# A nanobody against the strands and loops of a PRC-barrel protein

A proline sits in one strand of this site, two residues along from a glycine, with further glycines and a few aliphatic side chains nearby and charged loops around the rim. The target is a PRC-barrel domain-containing protein from Sphaerobacter, and the binder was a 121-residue nanobody. Every structure and binding outcome here was predicted, and none was measured.

Target: MSEHRADIHRGVPVVDSDGRGVGIVAGVREDDFLVHRLEACGIYIPKDAVARVESDRVVLSRGVTDIELERWPREMHWPISAGAGGADDFPS

Starting nanobody: QVQLQESGGGLVQAGGSLRLSCAASGRTSSIAFMGWFRQAPGTEREFVAAIDIRRGITYYADSVKGRFTISIDKAKNTVYLQMNSLKPEDTAVYYCAAFARDPGGILYLYWGQGTQVTVSS

Structure prediction before any mutation:
């Protein structure tokens, strides 16, 4: 694995350069990683945009407003709860 | 704005089970993600498990996958960590964390005070 694989793990919080929250890591690819945000589509953030990886979070080199202006790929939206299985699933 | 209170820590023999709870209070409707981290003496705090509340997706560190289960009771604003097949290396202070939105939409990371889990061999 690359040195970045050891540092970036799914489920870890992602914060911007000011410590403000972006989301959590939902997937890791060779050159980027998917971040699930609260009320926006997931976004693939290039690993080059990471300032540092701490033991309990990923810190980006950009602010959240700058991140929104980047043309980085967005995740195709899919209703996540559709695959919950079992009883009593609610769509909302 | 969000307060987190852990409970359920204690001493347990290797191979045993323990369930941690984290009750959230305050602006709990603003919580997007909750999770568990742990810190053993002489180490940095490390990720254990998380849940994306809206998407219903759970995540686990490789070292706990298959043994630990994170779950949530939305009505009680409480997240749980069921820990099975405990090993001495699971000994740590376990911290609850929440990613919650302020009124301006910016997420902030909140931490609990921690609960000690000790697994004896």
């Amino acid at each position: 694995m690359s040195e970045h694989r050891a540092d970036i793990h799914r489920g870890v919080p992602v914060v911007d350069s000011d410590g403000r929250g972006v989301g959590i890591v939902a997937g890791v690819r060779e050159d980027d990683f998917l971040v699930h945000r609260l009320e926006a589509c997931g976004i693939y953030i290039p690993k080059d945009a990471v300032a540092r990886v701490e033991s309990d979070r990923v810190v980006l080199s950009r602010g959240v407003t700058d991140i929104e202006l980047e043309r980085w790929p967005r995740e195709m939206h899919w209703p996540i709860s559709a695959g919950a299985g079992g009883a009593d699933d609610f769509p909302s | 704005q969000v307060q987190l209170q852990e409970s359920g820590g204690g001493l347990v023999q290797a191979g045993g089970s323990l369930r941690l709870s984290c009750a959230a209070s305050g602006r709990t409707s603003s919580i997007a993600f909750m999770g568990w981290f742990r810190q053993a003496p002489g180490t940095e705090r490390e990720f254990v498990a998380a849940i994306d509340i809206r998407r219903g997706i759970t995540y686990y560190a490789d070292s706990v996958k298959g043994r630990f289960t994170i779950s949530i009771d939305k009505a009680k604003n409480t997240v749980y960590l069921q820990m099975n097949s405990l090993k001495p290396e699971d000994t740590a202070v376990y911290y609850c964390a929440a990613f919650a939105r302020d009124p301006g939409g910016i997420l902030y990371l909140y931490w609990g005070q921690g609960t000690q889990v000790t697994v004896s061999s």

Numbering runs sequentially along each chain, without an antibody scheme. Each design was made from the baseline, the best one so far. Mutations are always in the binder.

## CDR2 and CDR3 over the strands

The first design combined A50W, D52I and Y59L. A50 had rested on target G11, D52 had grazed target I24 and H36, and Y59 had lain across target R10, G11, I24 and A26. The variant was thought to leave the binder better able to bind, and it became the baseline. In a shifted pose, W50 hydrogen-bonded to the target's G11 backbone and covered P13 and I24, I52 met target W78, and L59 made only glancing contact. Glycine leaves room for a large ring to approach the backbone, so W50 plausibly helped, though it was not tested alone.

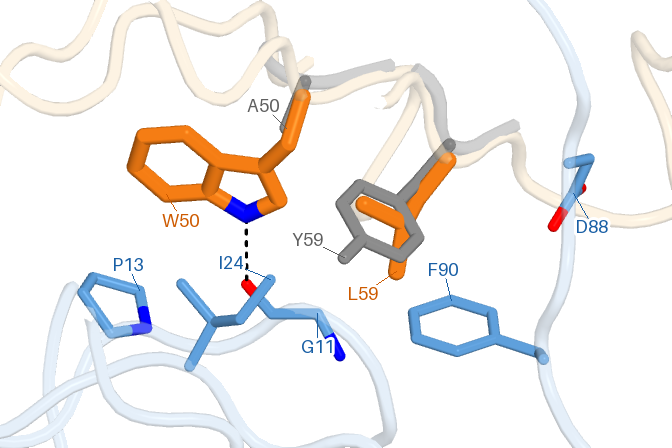
Y59L and A50W near target G11, P13 and I24, with the old binder laid onto the new pose, old side chains in gray, new ones in orange and target residues in blue. In every panel, a dashed line is a polar contact in that particular model; the description keeps to bonds found in a majority of the models.

Next came I52V with L109F. I52 had touched target W78, and L109 had sat against target P13, V15 and R57. The predicted effect on binding was strongly negative. The pose moved, V52 met target F90, F109 kept only P13, and binder W50 lost that proline. A rigid ring may fit this patch less well than leucine does.

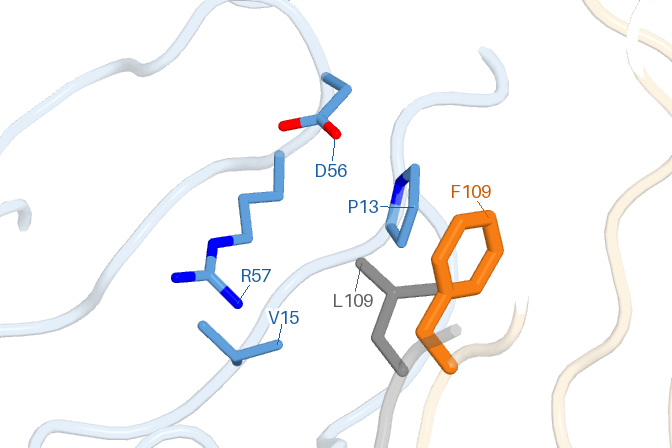
L109F beside target P13, V15, D56 and R57.

R55E, I57F and F99V followed. Binder R55 had hydrogen-bonded to the backbone of target L38 and I80, I57 had brushed target W78, and F99 had covered target P13, G21 and G23. From what the model said, these mutations likely diminished binding greatly. No reliable complex emerged, so there were no new contacts to read. Glutamate cannot donate arginine's hydrogen bonds, and valine offers much less surface than phenylalanine; either could have mattered.

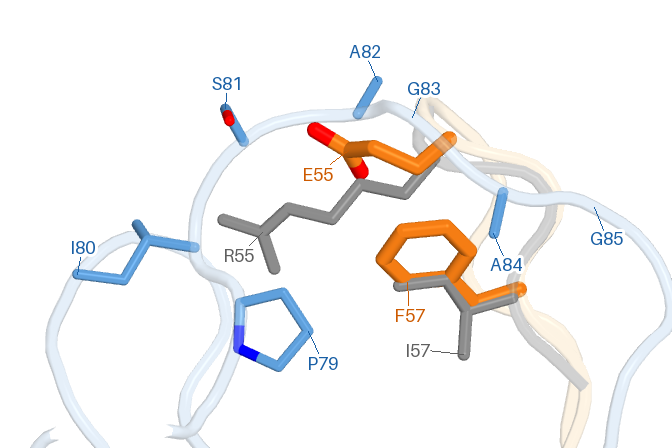
R55E and I57F near target P79 to G85, with the variant laid onto the baseline pose.

R55L with F99V replaced the same backbone-binding arginine and strand-covering ring, leaving I57 alone. The variant showed sharply reduced predicted binding and again could not be placed with confidence. The failure therefore needed neither an acid at 55 nor I57F, but the roles of R55 and F99 remained entangled.

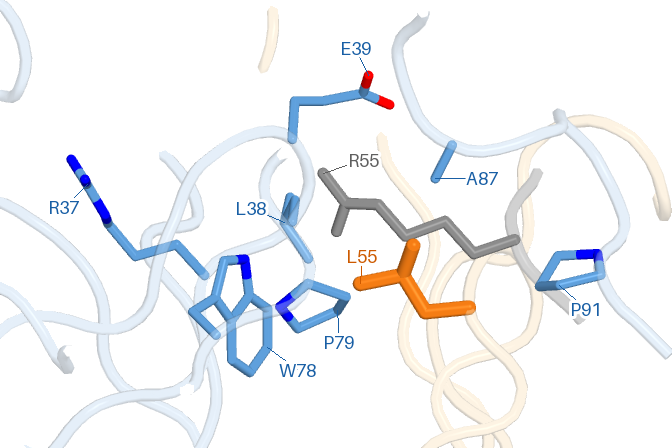
R55L near target R37, L38, E39 and W78.

## CDR2 and the target's C-terminal stretch

Another design carried R55D, L59Y and I106T. R55 had reached the backbone of target L38 and I80, L59 had skimmed target I24 and D88, and I106 had leaned on target R20. With these applied, binding was presumably reduced. D55 found no lasting partner, Y59 lay against target I24 and F90 and hydrogen-bonded to H36, and T106 still met R20. The tyrosine's new contacts apparently did not make up for what was lost.

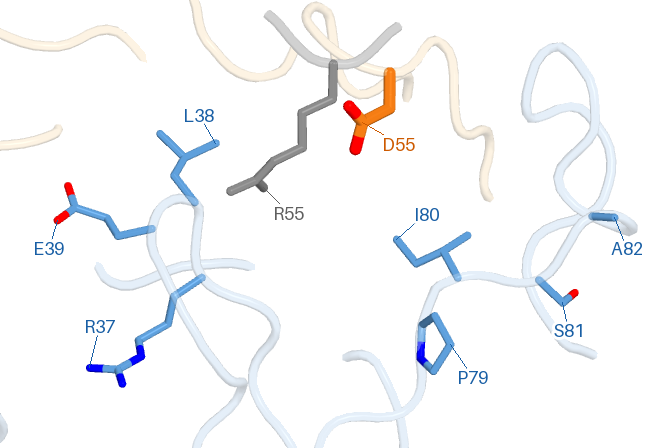
R55D near target L38, E39, I80 and S81.

I52R, G56N and L109V were then tried together. I52 had contacted target W78, G56 had no consistent partner, and L109 had spanned target P13, V15 and R57. I'd call the combination a heavy loser for predicted binding. The model settled on no dependable arrangement. Valine may be too short to span that patch, although a new charge at 52 or the loss of a flexible glycine could also have been responsible.

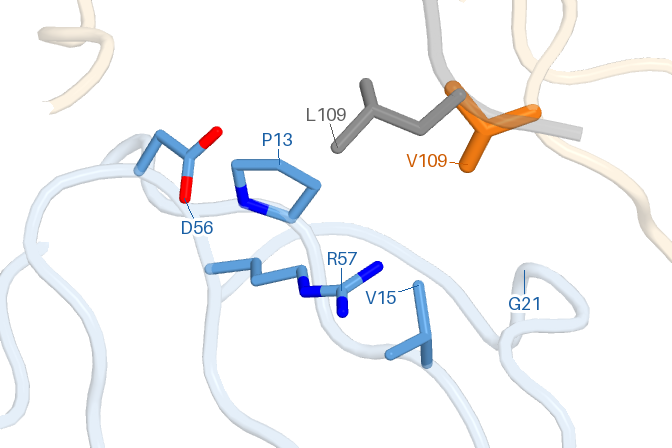
L109V beside target P13, V15 and R57.

R55D and L59Y returned, this time with Y108I. Besides R55's backbone bonds and L59's light contacts, this altered a tyrosine that had rested on target G19. The variant was thought to be far less able to bind. In a shifted pose, D55 hydrogen-bonded to target S81 and Y59 to H36, while I108 lost touch and binder F99 slipped off target G23. The loss exceeded that of the I106T version, which casts some suspicion on Y108I.

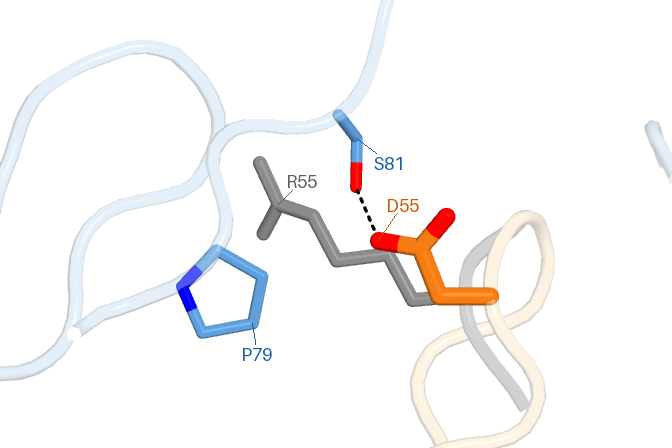
R55D near target P79 and S81, with the old binder laid onto the new pose.

A32R was paired with L59Y, where A32 had touched target L38 and L59 had lain loosely by target I24 and D88. The computed effect on binding was negative. R32 stayed against L38, and Y59 bonded to target H36 and met W78 and F90. However, binder F37 lost target G11 and binder L109 lost target V15, so the added contacts may have come at the expense of the fit on the strands.

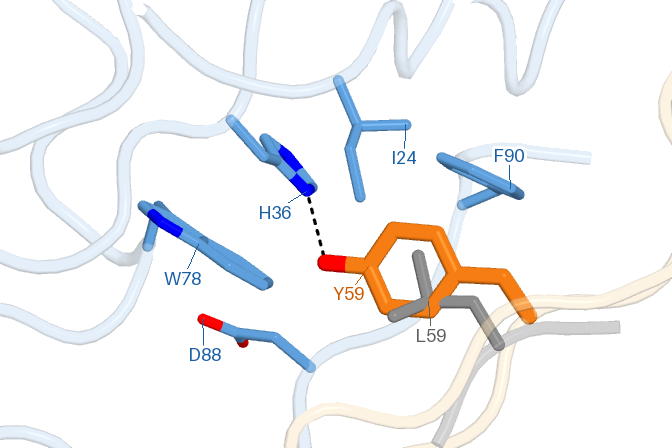
L59Y among target I24, H36, W78 and F90.

## Between the strands and target L38

F33L and I52Y came next. F33 had lain against target I24 and L38, and I52 against target W78. From what the model said, the pair likely enhanced binding, and it became the baseline. L33 only brushed I24, while Y52 moved onto L38 and binder L107 joined it there; binder A32 and F37 lost their hold on target L38 and G11, respectively. Trading one ring for another elsewhere may have enclosed that hydrophobic leucine better, but the mutations were not separated.

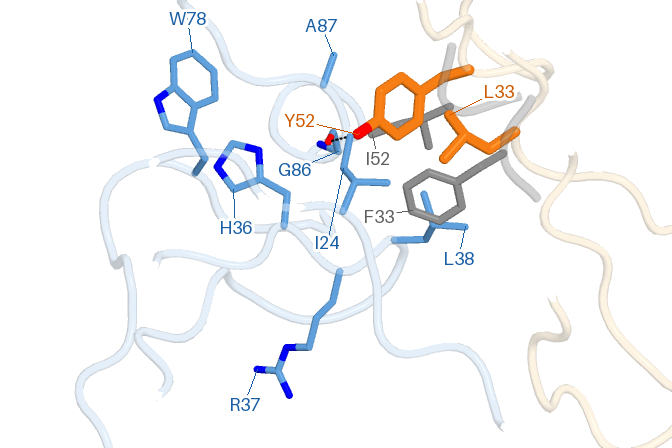
I52Y and F33L near target I24, H36 and L38.

The following design reverted two positions with W50A and L59Y and added Y108K. W50 had bonded to the target's G11 backbone and covered P13 and I24. L59 had merely grazed target R10, I24 and D88, and Y108 target G19 to G21. The variant showed greatly reduced binding in the prediction. The pose shifted, A50 only skimmed I24, Y59 again bonded to target H36, and K108 stayed peripheral. Removing the indole seems the likeliest cause, since alanine replaces neither its surface nor its hydrogen bond.

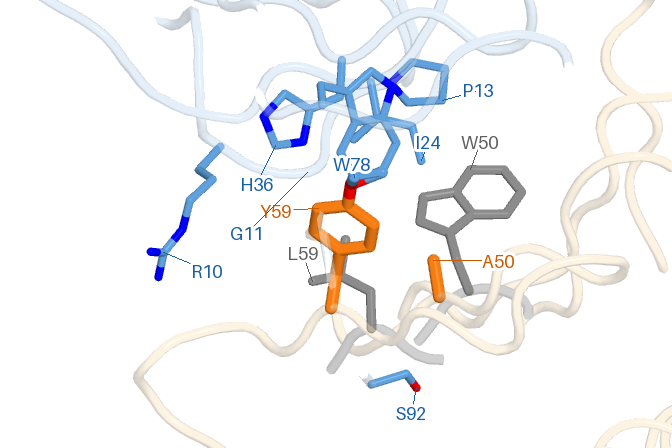
L59Y and W50A near target G11, P13, I24 and H36.

L33Y, F99Y and R101D altered a light contact with target I24, the ring over target P13, G21 and G23, and a salt bridge to target E39, respectively. With these applied, binding was presumably much reduced. No trustworthy pose was found. An aspartate facing E39 could repel it, and the tyrosines may have demanded space or hydrogen-bond partners that were unavailable.

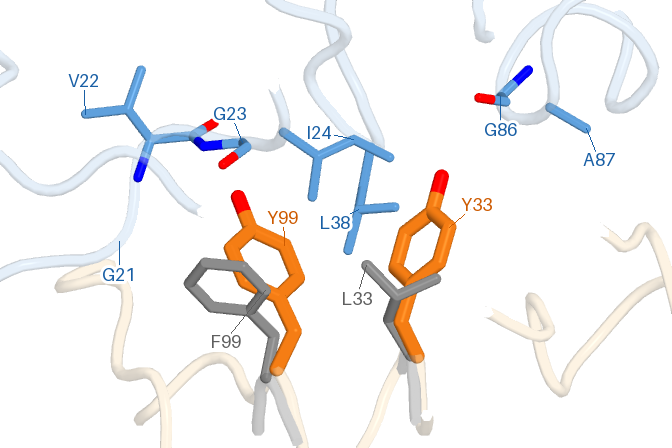
F99Y and L33Y near target G21, G23, I24 and L38, with the variant laid onto the baseline pose.

L33Q and L59R replaced two leucines that had only skimmed the target, L33 at its I24 and L59 at its R10, I24 and D88. I'd call this pair a major loser for modelled binding. The complex could not be confidently placed, and such faint original contacts do not explain why.

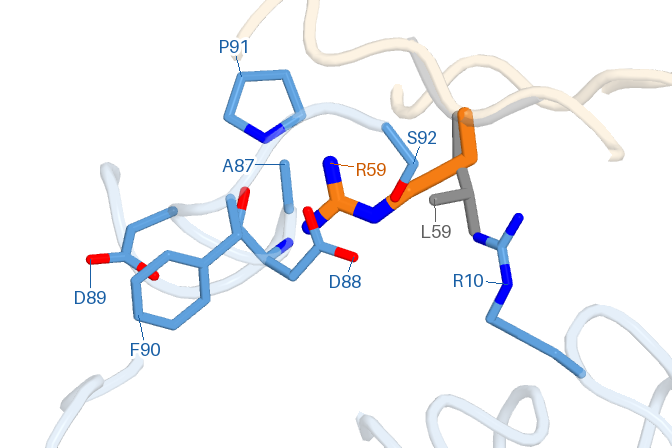
L59R near target R10, D88, D89 and F90, with the variant laid onto the baseline pose.

L59R appeared again with I57V and R101T. I57 had brushed target A84, L59 had been loosely engaged, and R101 had paired with target E39. The variant was thought to be less able to bind. V57 and R59 made only glancing contacts, mostly along the target's C-terminal stretch, and T101 made no stable ones. The missing salt bridge is a reasonable explanation. Because a pose survived with R59, L33Q looks the more suspect part of the preceding design.

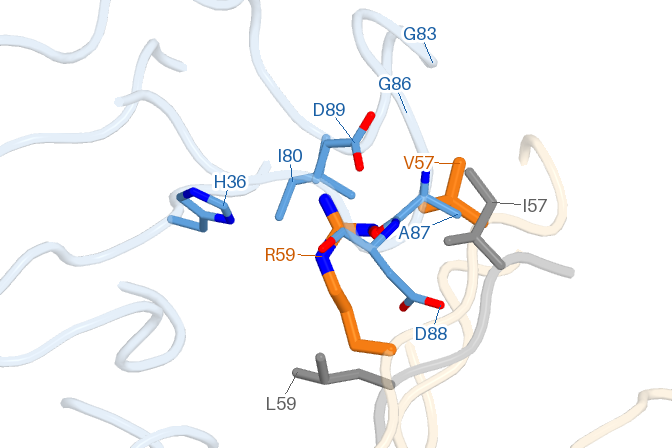
L59R and I57V near target H36, G83, A87 and D88.

## CDR3 and the loops at the rim

L33W, F99S and L109W were combined. L33 had grazed target I24, F99 had covered target P13, G21 and G23, and L109 had met target P13, V15 and R57. The predicted effect on binding was severely negative, with no credible docking. Serine would leave the strands uncovered, and the tryptophans may have been too bulky for their places.

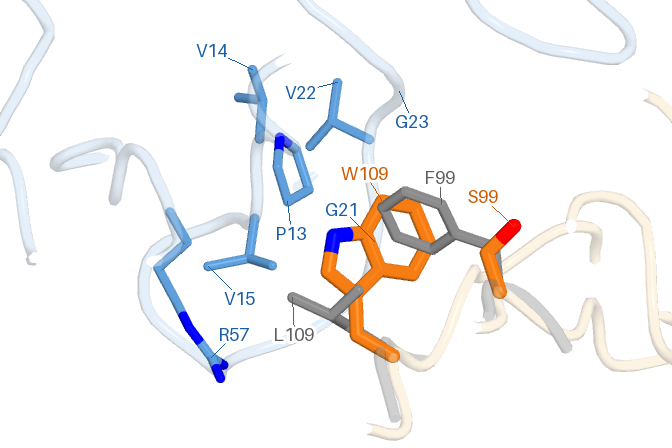
L109W and F99S near target P13, V15, G21 and G23, with the variant laid onto the baseline pose.

R55G came with F99W. By now R55 only brushed target A82 and A84, while F99 still lay over target P13, G21 and G23. From what the model said, these likely diminished binding a great deal. G55 skimmed target G83, and W99 kept P13 and G21 but traded G23 for L38. Binder L109 lost target V15 and R57, and binder R45 lost target D56. The larger ring may have disturbed the neighboring fit, though glycine could also have loosened CDR2.

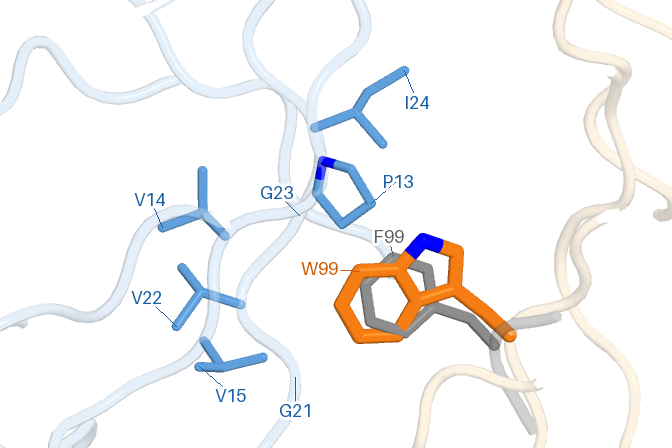
F99W over target P13, G21, G23 and I24.

S29F, A32R and Y108R involved lightly engaged positions. S29 had no regular partner, A32 had grazed target L38, and Y108 had skimmed target G19 to G21. The variant showed improved predicted binding and became the baseline. F29 stayed uninvolved, R32 hydrogen-bonded to the target's L38 backbone, and R108 lay loosely along target D18 to G21. Binder F99 also reached target L38, and binder L107 reached E39. Arginines may suit these acid-bearing loops, but A32R had earlier accompanied a loss, so any benefit probably depends on context.

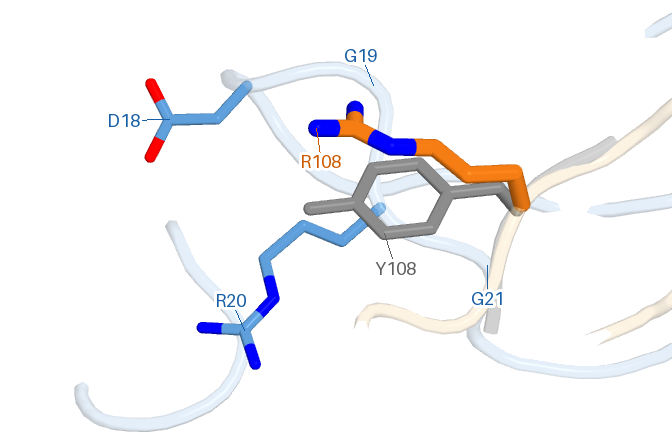
Y108R beside target D18, G19, R20 and G21.

L59D, I106W and L109N changed a faint contact with target R10 and I24, the isoleucine against target R20, and the leucine on target P13, V15 and R57. With these applied, binding was presumably far weaker. No convincing complex formed. A polar amide would be a poor match for proline and valine, although the other mutations may have contributed.

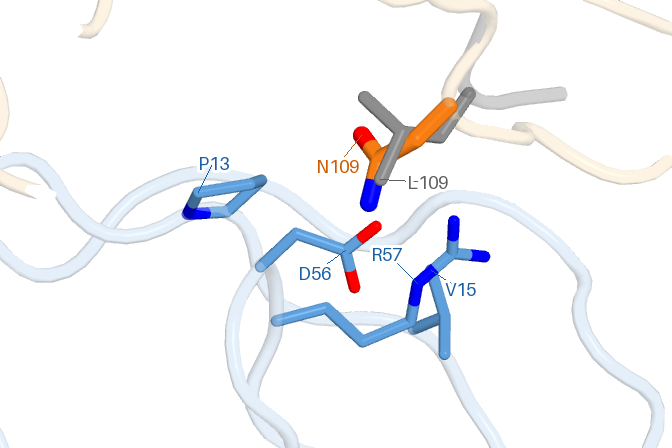
L109N beside target P13, V15 and R57, with the variant laid onto the baseline pose.

## The whole interface

The best design overall was the S29F, A32R and Y108R variant, which also carried F33L, A50W, D52Y (by way of isoleucine) and Y59L. It was predicted to bind far better than the start, with a confidently modelled interface.

Final nanobody: QVQLQESGGGLVQAGGSLRLSCAASGRTFSIRLMGWFRQAPGTEREFVAWIYIRRGITLYADSVKGRFTISIDKAKNTVYLQMNSLKPEDTAVYYCAAFARDPGGILRLYWGQGTQVTVSS

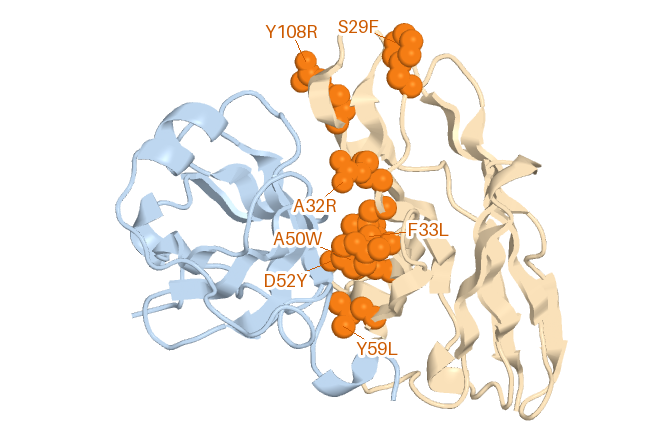
The final complex, with the target in pale blue, the binder in pale orange and side chains that differ from the start as orange spheres.

The predictions favored hydrophobic cover for the target's strands, centered on P13. That meant tryptophan at binder position 50, bonded to the target's G11 backbone, phenylalanine at 99 and leucine at 109, with framework F37 and F47 alongside. Binder L33, Y52, F99 and L107 gathered around target L38, and L107 also paired backbone to backbone with target G21. At the rim, the favored polar contacts were binder R32 to the target's L38 backbone, R101 to target E39, D62 to target R10 and W111 to target D56.

The predictions argued against replacing binder F99 or L109, whether with larger, smaller or more polar residues. They also disfavored shrinking W50, removing R55 or R101, and restoring tyrosine at 59 despite its extra contacts. All of these were tested alongside other mutations, so they are patterns across designs and do not establish the effect of any single residue.